# Substitutions in a minibinder against an Anaerolineae response regulator

The target is a response regulator transcription factor from an Anaerolineae bacterium, possibly just one domain of it.

Target sequence: MSKVRVILADNESQVRQALHILLDHEMNMLVVGEASDAESLVEQTQISLPDLVLLDWELPGLSPTDPLSTLRSTCPNLQVIALSDWPGGQRQAIKAGANAFVSKVDSPERLLNALHAMDTKIKNS

Starting binder sequence: SREYRRRVERSLRRFAKVVNILAAMGISEGAFRKLALVIREEFGELGMEAEEVIREVRRIVDRPGAEPEEVAREIIRLVRRKVEEHVEAEE

Predicted starting complex, target first:
Amino acid sequence: MSKVRVILADNESQVRQALHILLDHEMNMLVVGEASDAESLVEQTQISLPDLVLLDWELPGLSPTDPLSTLRSTCPNLQVIALSDWPGGQRQAIKAGANAFVSKVDSPERLLNALHAMDTKIKNS
Amino acid sequence: SREYRRRVERSLRRFAKVVNILAAMGISEGAFRKLALVIREEFGELGMEAEEVIREVRRIVDRPGAEPEEVAREIIRLVRRKVEEHVEAEE
Repeated sequence: MSKVRVILADNESQVRQALHILLDHEMNMLVVGEASDAESLVEQTQISLPDLVLLDWELPGLSPTDPLSTLRSTCPNLQVIALSDWPGGQRQAIKAGANAFVSKVDSPERLLNALHAMDTKIKNS
Repeated sequence: SREYRRRVERSLRRFAKVVNILAAMGISEGAFRKLALVIREEFGELGMEAEEVIREVRRIVDRPGAEPEEVAREIIRLVRRKVEEHVEAEE
């Protein structure tokens, strides 16, 4: 089966490197690009046409009111896991169009569970 | 100073995120090596010695039967305590 193709979008390189290591343990996911700000994320999405973005919800340059429209103009079916420093942003992120929300500071298992669910969802579509 | 304390807190928050991510599937040898590099870099910026803390982290990671969330919390708490002790001693 083909691997889910992922962009890592976070302004902190150490966070992106940790995410890369985590994804290396997932047999169905491949990092195809990285971005440290919204402009680079748009560019990487156009280049690689990913299935999934792990998106720092506080990524520099991300629109506060319509953060995903530009990405989805290129990739209409793009799946987005919103990652945040704060546990309380889930409702806003889902309303803005994220497919899932995970706090980076809560529980290690929540991120893994979201990745497994997304793998299943993408594989079955 | 306030700027110094803000920089320290940013580093500790970033570290906590790194630990949480690396612990999601258990801390593998590769994840441990990455964590050790992060500790060395951040402690070096603060003028702190890293190797004793890295050995303590290894002992936490190697404890049989420990849950990933518990391992993550212990590592985060250990590093925060050491950094805060260092900052207090310099004041």

All structures and outcomes here are computed predictions, and none has been tested by experiment.

## Step 1: I21F

Should the I21F variant bind the target worse than the working design (the best so far, initially the starting binder)?

Result: Yes, it is predicted to bind worse. The binder's I21, in its first helix, sits in a hydrophobic pocket formed by target A18, L19, L22 and L111. Phenylalanine keeps L19 and L111 but trades A18 and L22 for V15 and K104. The flat, rigid ring probably fits this pocket less well than a compact branched chain.

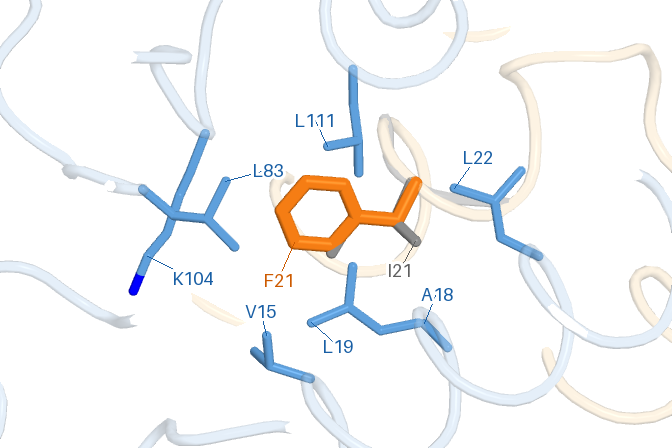
I21F near target A18, L19, L22 and L111, with the old side chain gray, the new one orange and target residues blue. In every panel, a dashed line is a polar contact in that particular model; some don't hold up in repeat predictions, and the text doesn't count them.

## Step 2: N20Q

Is binding impaired by N20Q?

Result: Yes, predicted binding is severely impaired. The binder's N20, also in helix 1, hydrogen bonds to the backbone of K104 in a target loop. Glutamine loses that bond and rests against target P108, while binder A24 loses contact with target L22. The amide is the same, but one extra methylene seems to carry it past its partner.

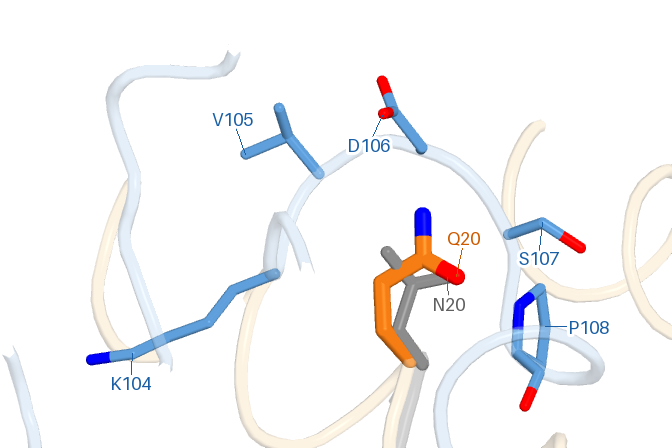
N20Q beside the target stretch from K104 to P108.

## Step 3: A24Y

Does A24Y improve the binder's affinity for the target?

Result: No, predicted affinity drops sharply. Near the end of helix 1, the binder's A24 nestles against target L22 and P108. Tyrosine keeps both and reaches L112, but binder N20 loses its hydrogen bond to the target backbone. The bulky ring likely disturbs how closely the helix can sit.

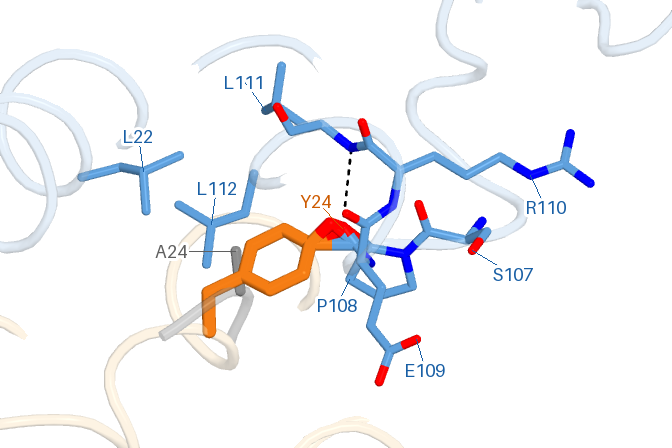
A24Y with target L22, P108 and L112.

## Step 4: A24Y, E69A and A72M

Does the variant with A24Y, E69A and A72M lose affinity for the target?

Result: Yes, much of the predicted affinity is lost. The binder's Y24 now meets target P108, E109 and L112, but not L22. In helix 4, binder E69 leans on target P108 and A72 grazes it, whereas neither replacement holds a lasting contact. Binder V18 also separates from target V15, and binder A23 from P108. A24Y is very costly alone, and the other substitutions do not rescue it.

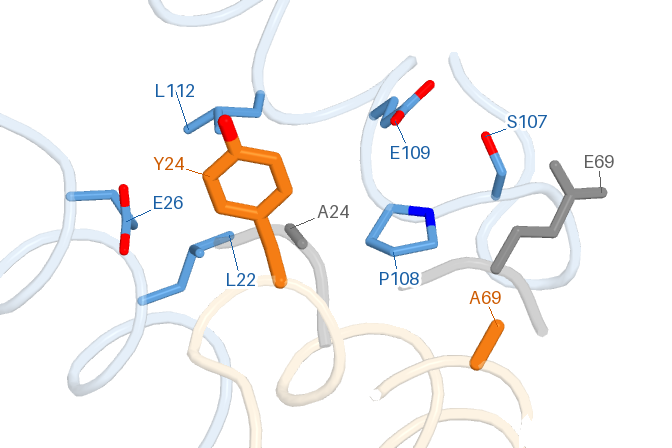
A24Y and E69A near target L22, P108, E109 and L112.

## Step 5: R14H, K17R and E41Q

Should the variant with R14H, K17R and E41Q bind worse than the working design?

Result: Yes, it is expected to bind far worse, and it has no reliably predicted position on the target. In the working design, R14 forms a salt bridge with target E12, K17 bridges to target E12 and D85, and E41 in helix 2 hydrogen bonds to target Q14. Histidine is shorter than arginine and mostly neutral, arginine is bulkier than lysine, and glutamine lacks glutamate's charge. Any of these could upset the polar network.

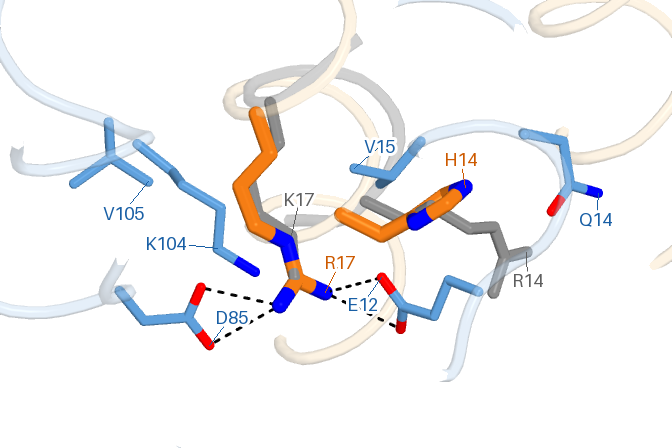
R14H and K17R near target E12, Q14, D85 and K104.

## Step 6: L22R

Is binding impaired by L22R?

Result: Yes, it is heavily impaired in the prediction, which leaves the binder's placement uncertain. The binder's L22, in helix 1, lies against A18 and I21 on a target helix. Arginine would bring a charge to this nonpolar patch, where shedding its surrounding water is probably too costly.

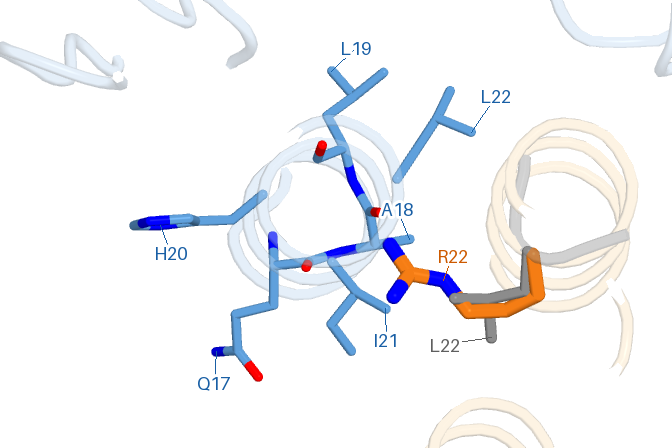
L22R, overlaid on the earlier design's pose, beside target A18 and I21.

## Step 7: E41P

Would E41P raise affinity for the target?

Result: No, computed affinity falls. The hydrogen bond from binder position 41 to target Q14 disappears. Further back along helix 2, binder V38 loses contact with Q14, and binder K34 no longer touches or hydrogen bonds to target Q17. Proline lacks the backbone NH that a helix uses, so local distortion may explain why the losses spread.

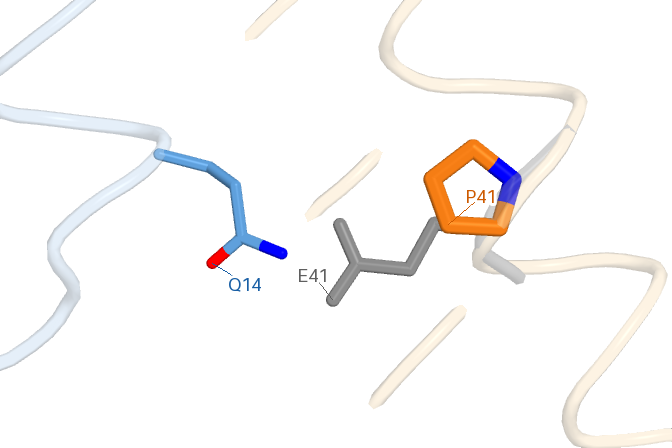
E41P with target Q14.

## Step 8: K17D

Does the K17D variant lose affinity for the target?

Result: Yes, the predicted loss is large. The binder's K17 pairs with the acidic target residues E12 and D85, although it also lies near the positive K104. Aspartate gains a salt bridge to K104 but gives up both original bridges and puts a negative charge beside D85. Binder A24 also parts from target L22. On balance, this site appears to prefer a positive charge.

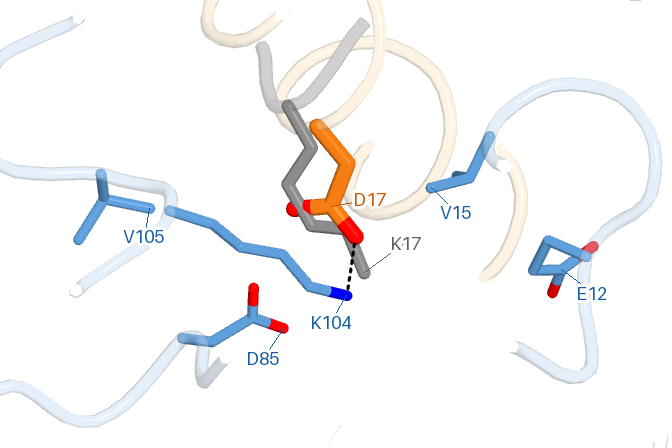
K17D among target E12, V15, D85 and K104.

## Step 9: I21W, M25S and V38Y

Should combining I21W, M25S and V38Y give weaker binding than the working design?

Result: Yes, modelled binding is much weaker. The binder's W21 extends to target L83, V102 and K104 but loses L22. At the end of helix 1, binder M25 contacts target L22 and L112, while serine only brushes target H25 and L112. Binder Y38 still touches target Q14, but E41's hydrogen bond to it is gone. Step 1 makes the ring at position 21 a suspect, though the substitutions cannot be separated here.

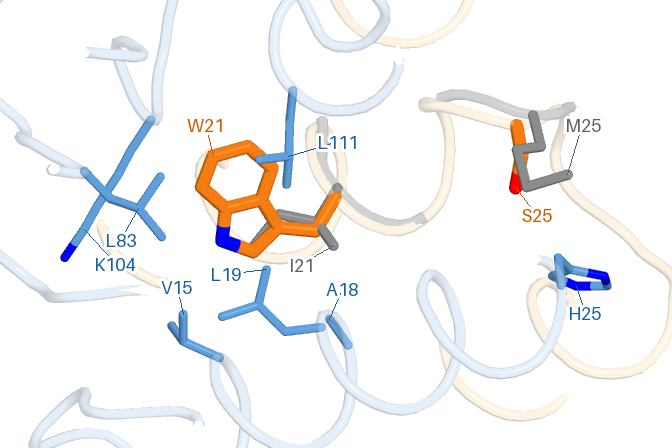
I21W and M25S near target L19, H25, L83, K104 and L111.

## Step 10: V18S, E41I and E42D

Is binding impaired by V18S, E41I and E42D together?

Result: Yes, predicted binding is badly impaired, and no dependable bound arrangement emerges. In the working design, V18 in helix 1 covers target Q14 and V15, E41 hydrogen bonds to Q14, and E42 lies at Q14's edge. Serine offers less nonpolar surface, isoleucine cannot make the side-chain hydrogen bond, and aspartate has less reach. Together they plausibly loosen the hold around Q14.

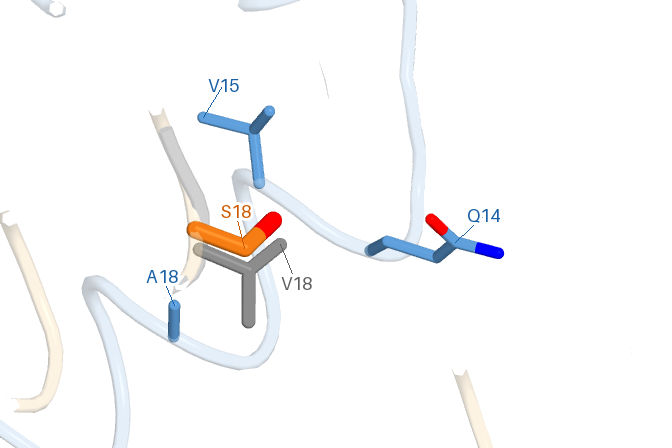
V18S beside target Q14, V15 and A18.

## Step 11: F15W, M25H and P68D

Do F15W, M25H and P68D improve affinity?

Result: No, predicted affinity drops steeply. The binder's H25 keeps target L112, meets target H25 and hydrogen bonds to E26, but it loses target L22, as does binder A24. Position 15 in helix 1 has no stable target contact before or after, and position 68 in helix 4 still only skims target P108. Losing the nonpolar contacts may matter, as may strain within the binder, but no single cause is isolated.

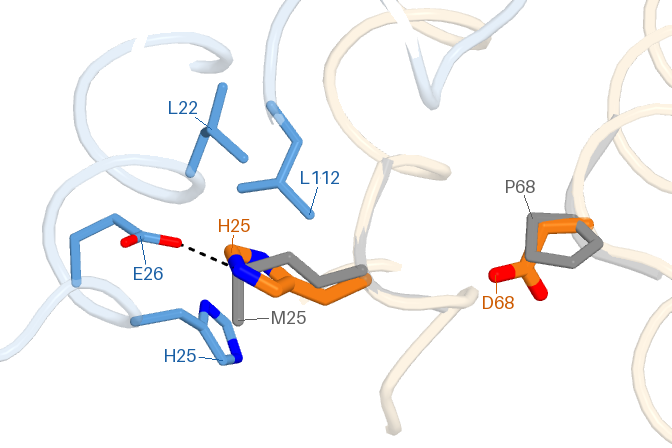
M25H and P68D with target L22, H25, E26 and L112.

## Step 12: M25A

Does the M25A variant lose affinity for the target?

Result: No, it is predicted to gain affinity, and it becomes the working design. The binder's A25 gives up methionine's contacts with target L22 and L112 and touches E26 instead. These contacts do not explain the gain. Alanine favors helices and has no flexible chain to immobilize, which may help. Serine and histidine appear here only alongside other substitutions, so they offer no clean comparison.

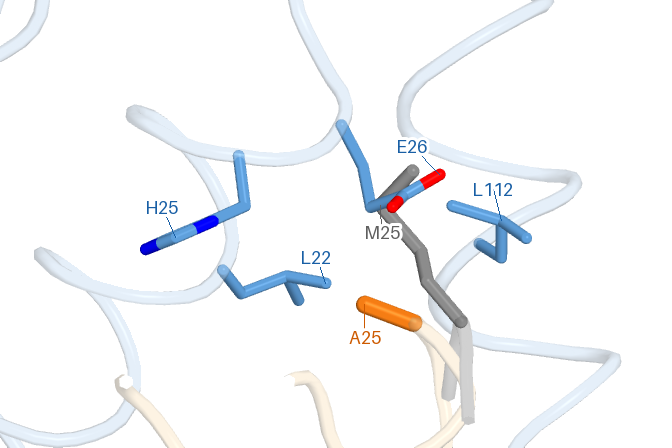
M25A near target L22, H25, E26 and L112.

## Step 13: A23L

Should the A23L variant bind worse than the working design?

Result: Yes, it is expected to bind worse. Binder position 23, in helix 1, touches target P108 as either alanine or leucine, and binder A72 now meets P108 as well. No lost contact accounts for the decline. Leucine finds no new target partner and may simply crowd the space beside the proline.

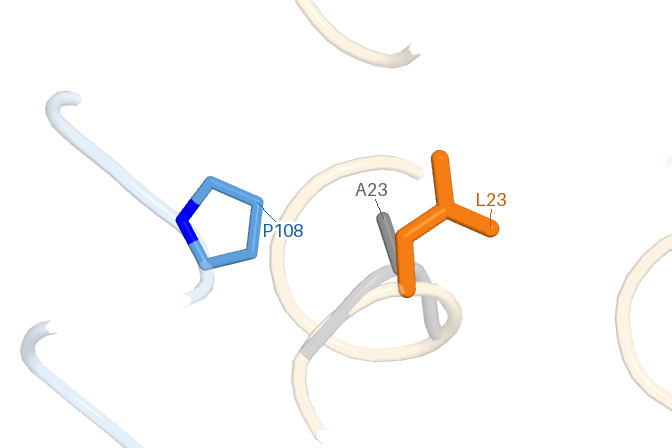
A23L next to target P108.

## Step 14: E69D

Is binding impaired by E69D?

Result: No, predicted binding is preserved at about the same level, and the working design keeps E69. The shorter aspartate leaves target P108 and hydrogen bonds to S107 and the backbone of E109, but also approaches E109's negative charge. Binder N20 and A72 gain contact with P108, and K17 with target V105, while binder R14 lets go of target Q14. The gains and losses apparently cancel.

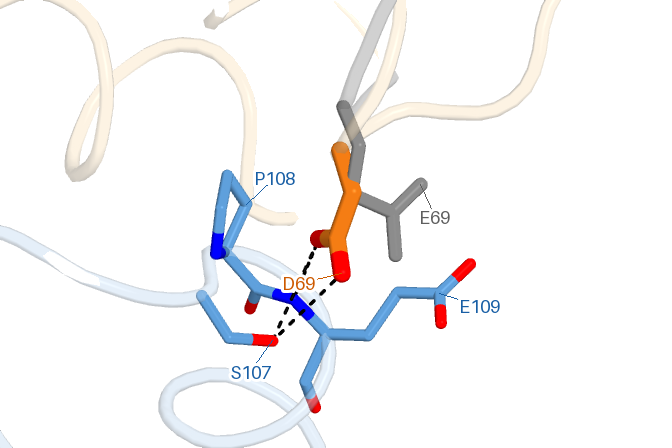
E69D with target S107, P108 and E109.

## Step 15: S28D, K34H and P68R

Do S28D, K34H and P68R improve affinity?

Result: Yes, predicted affinity improves, and all three substitutions enter the working design. In the loop after helix 1, binder D28 turns a simple contact with target H25 into a hydrogen bond. In helix 2, binder H34 exchanges lysine's hydrogen bond to target Q17 for one to the backbone of Q14, stays against Q17 and I21, and adds A18. Binder R68 only skims target E26, P108 and L112, and binder A25 leaves E26. The new hydrogen bonds are plausible contributors, but the credit belongs to the set.

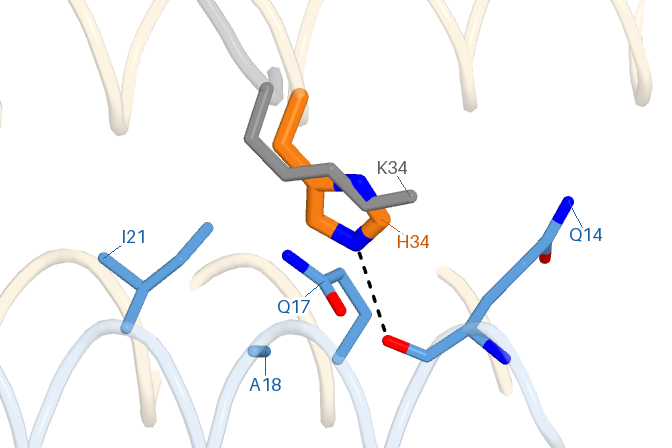
K34H beside target Q14, Q17, A18 and I21.

## Step 16: A24D

Does the A24D variant lose affinity for the target?

Result: Yes, computed affinity is lower. The binder's D24 keeps target L22 and P108 and hydrogen bonds to the backbone of E109, L111 and L112, while binder R13 gains a salt bridge to target D85. However, binder I21 loses target L111. Enclosing a charge near leucines may cost more than the new bonds repay. As with tyrosine, a larger residue here disrupts a neighbor's contact.

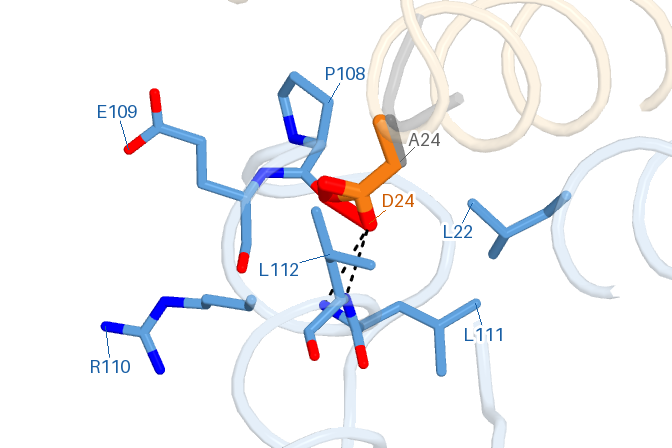
A24D among target L22, P108, E109, L111 and L112.

## Step 17: R14N, I21L and H34F

Should the variant with R14N, I21L and H34F bind worse than the working design?

Result: Yes, far worse, according to the prediction. The binder's N14 hydrogen bonds to target Q14 but cannot form a salt bridge with E12, and binder K17 loses its bridge to E12 too. Binder L21 retains only target A18 and L19, losing L22 and L111. Binder F34 covers much the same surface as histidine without its hydrogen bond. Each substitution removes something, so their shares are unknown.

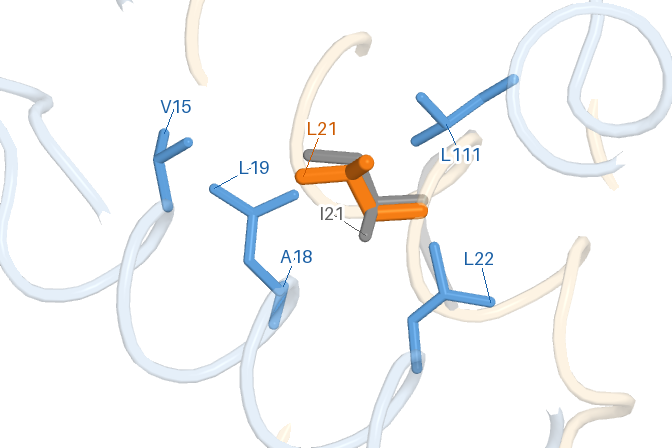
I21L near target A18, L19, L22 and L111.

## Step 18: E42Q

Is binding impaired by E42Q?

Result: No, modelled binding is essentially unchanged, and the working design stays as it is. The binder's E42, in helix 2, only grazes target Q14, and glutamine makes no lasting contact. The charge at this peripheral position seems to matter little.

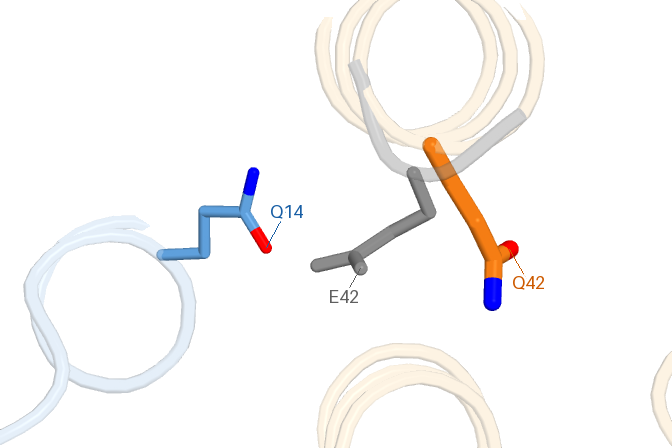
E42Q near target Q14.

## Step 19: I54V

Does I54V improve affinity?

Result: No, predicted affinity holds about steady, and the substitution is not kept. Binder position 54, in helix 3, has no persistent target contact with either side chain. Removing a methylene here apparently has little effect on the interface.

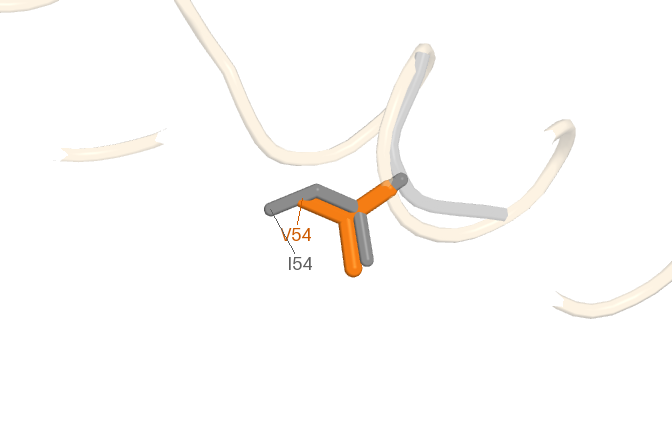
I54V, with no target residue close enough to be drawn.

## The final design

The best design overall comes from step 15 and carries M25A, S28D, K34H and P68R. It is predicted to bind better than the starting binder, with a confidently modelled interface.

Final binder sequence: SREYRRRVERSLRRFAKVVNILAAAGIDEGAFRHLALVIREEFGELGMEAEEVIREVRRIVDRPGAEREEVAREIIRLVRRKVEEHVEAEE

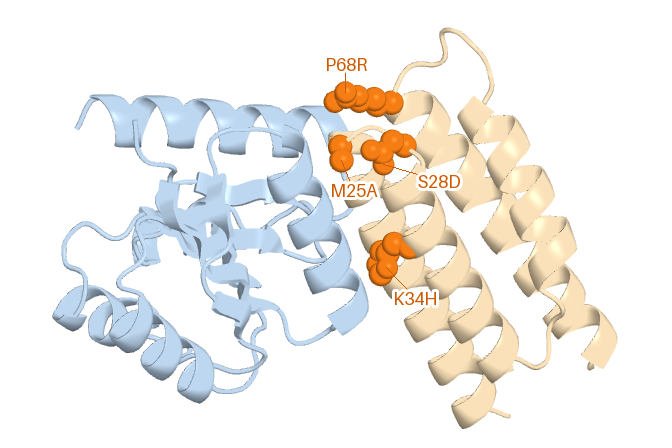
The whole final complex, with the target pale blue, the binder pale orange and side chains that differ from the start as orange spheres.

## What this target wants from a binder

The predictions favor an interface carried by the binder's first helix. At its center, binder I21 fills the pocket of target A18, L19, L22 and L111, with binder V18 and L22 covering the neighboring target helix. Compact aliphatic side chains suit this region, while a ring at 21 or a charge at 22 is disfavored. At binder positions 23, 24 and 25, facing target P108, L22 and H25, alanine fares best among the residues tried.

Around this core, the predictions favor positive residues at binder positions 14 and 17, facing target E12 and D85, with the clearest evidence at 17. Position 20 prefers asparagine, whose length suits the target's K104 backbone. Binder V38 and E41 hold target Q14, and D28 and H34 make hydrogen bonds to target H25 and the Q14 backbone, though these last two residues are supported only together with R68. Conservative substitutions at binder positions 42, 54 and 69 make little difference.

The changes to avoid are bulk at 23 or 24, an acid at 17 or 24, a longer amide at 20 and proline at 41. Extra contacts often fail to improve predicted binding when they displace existing ones.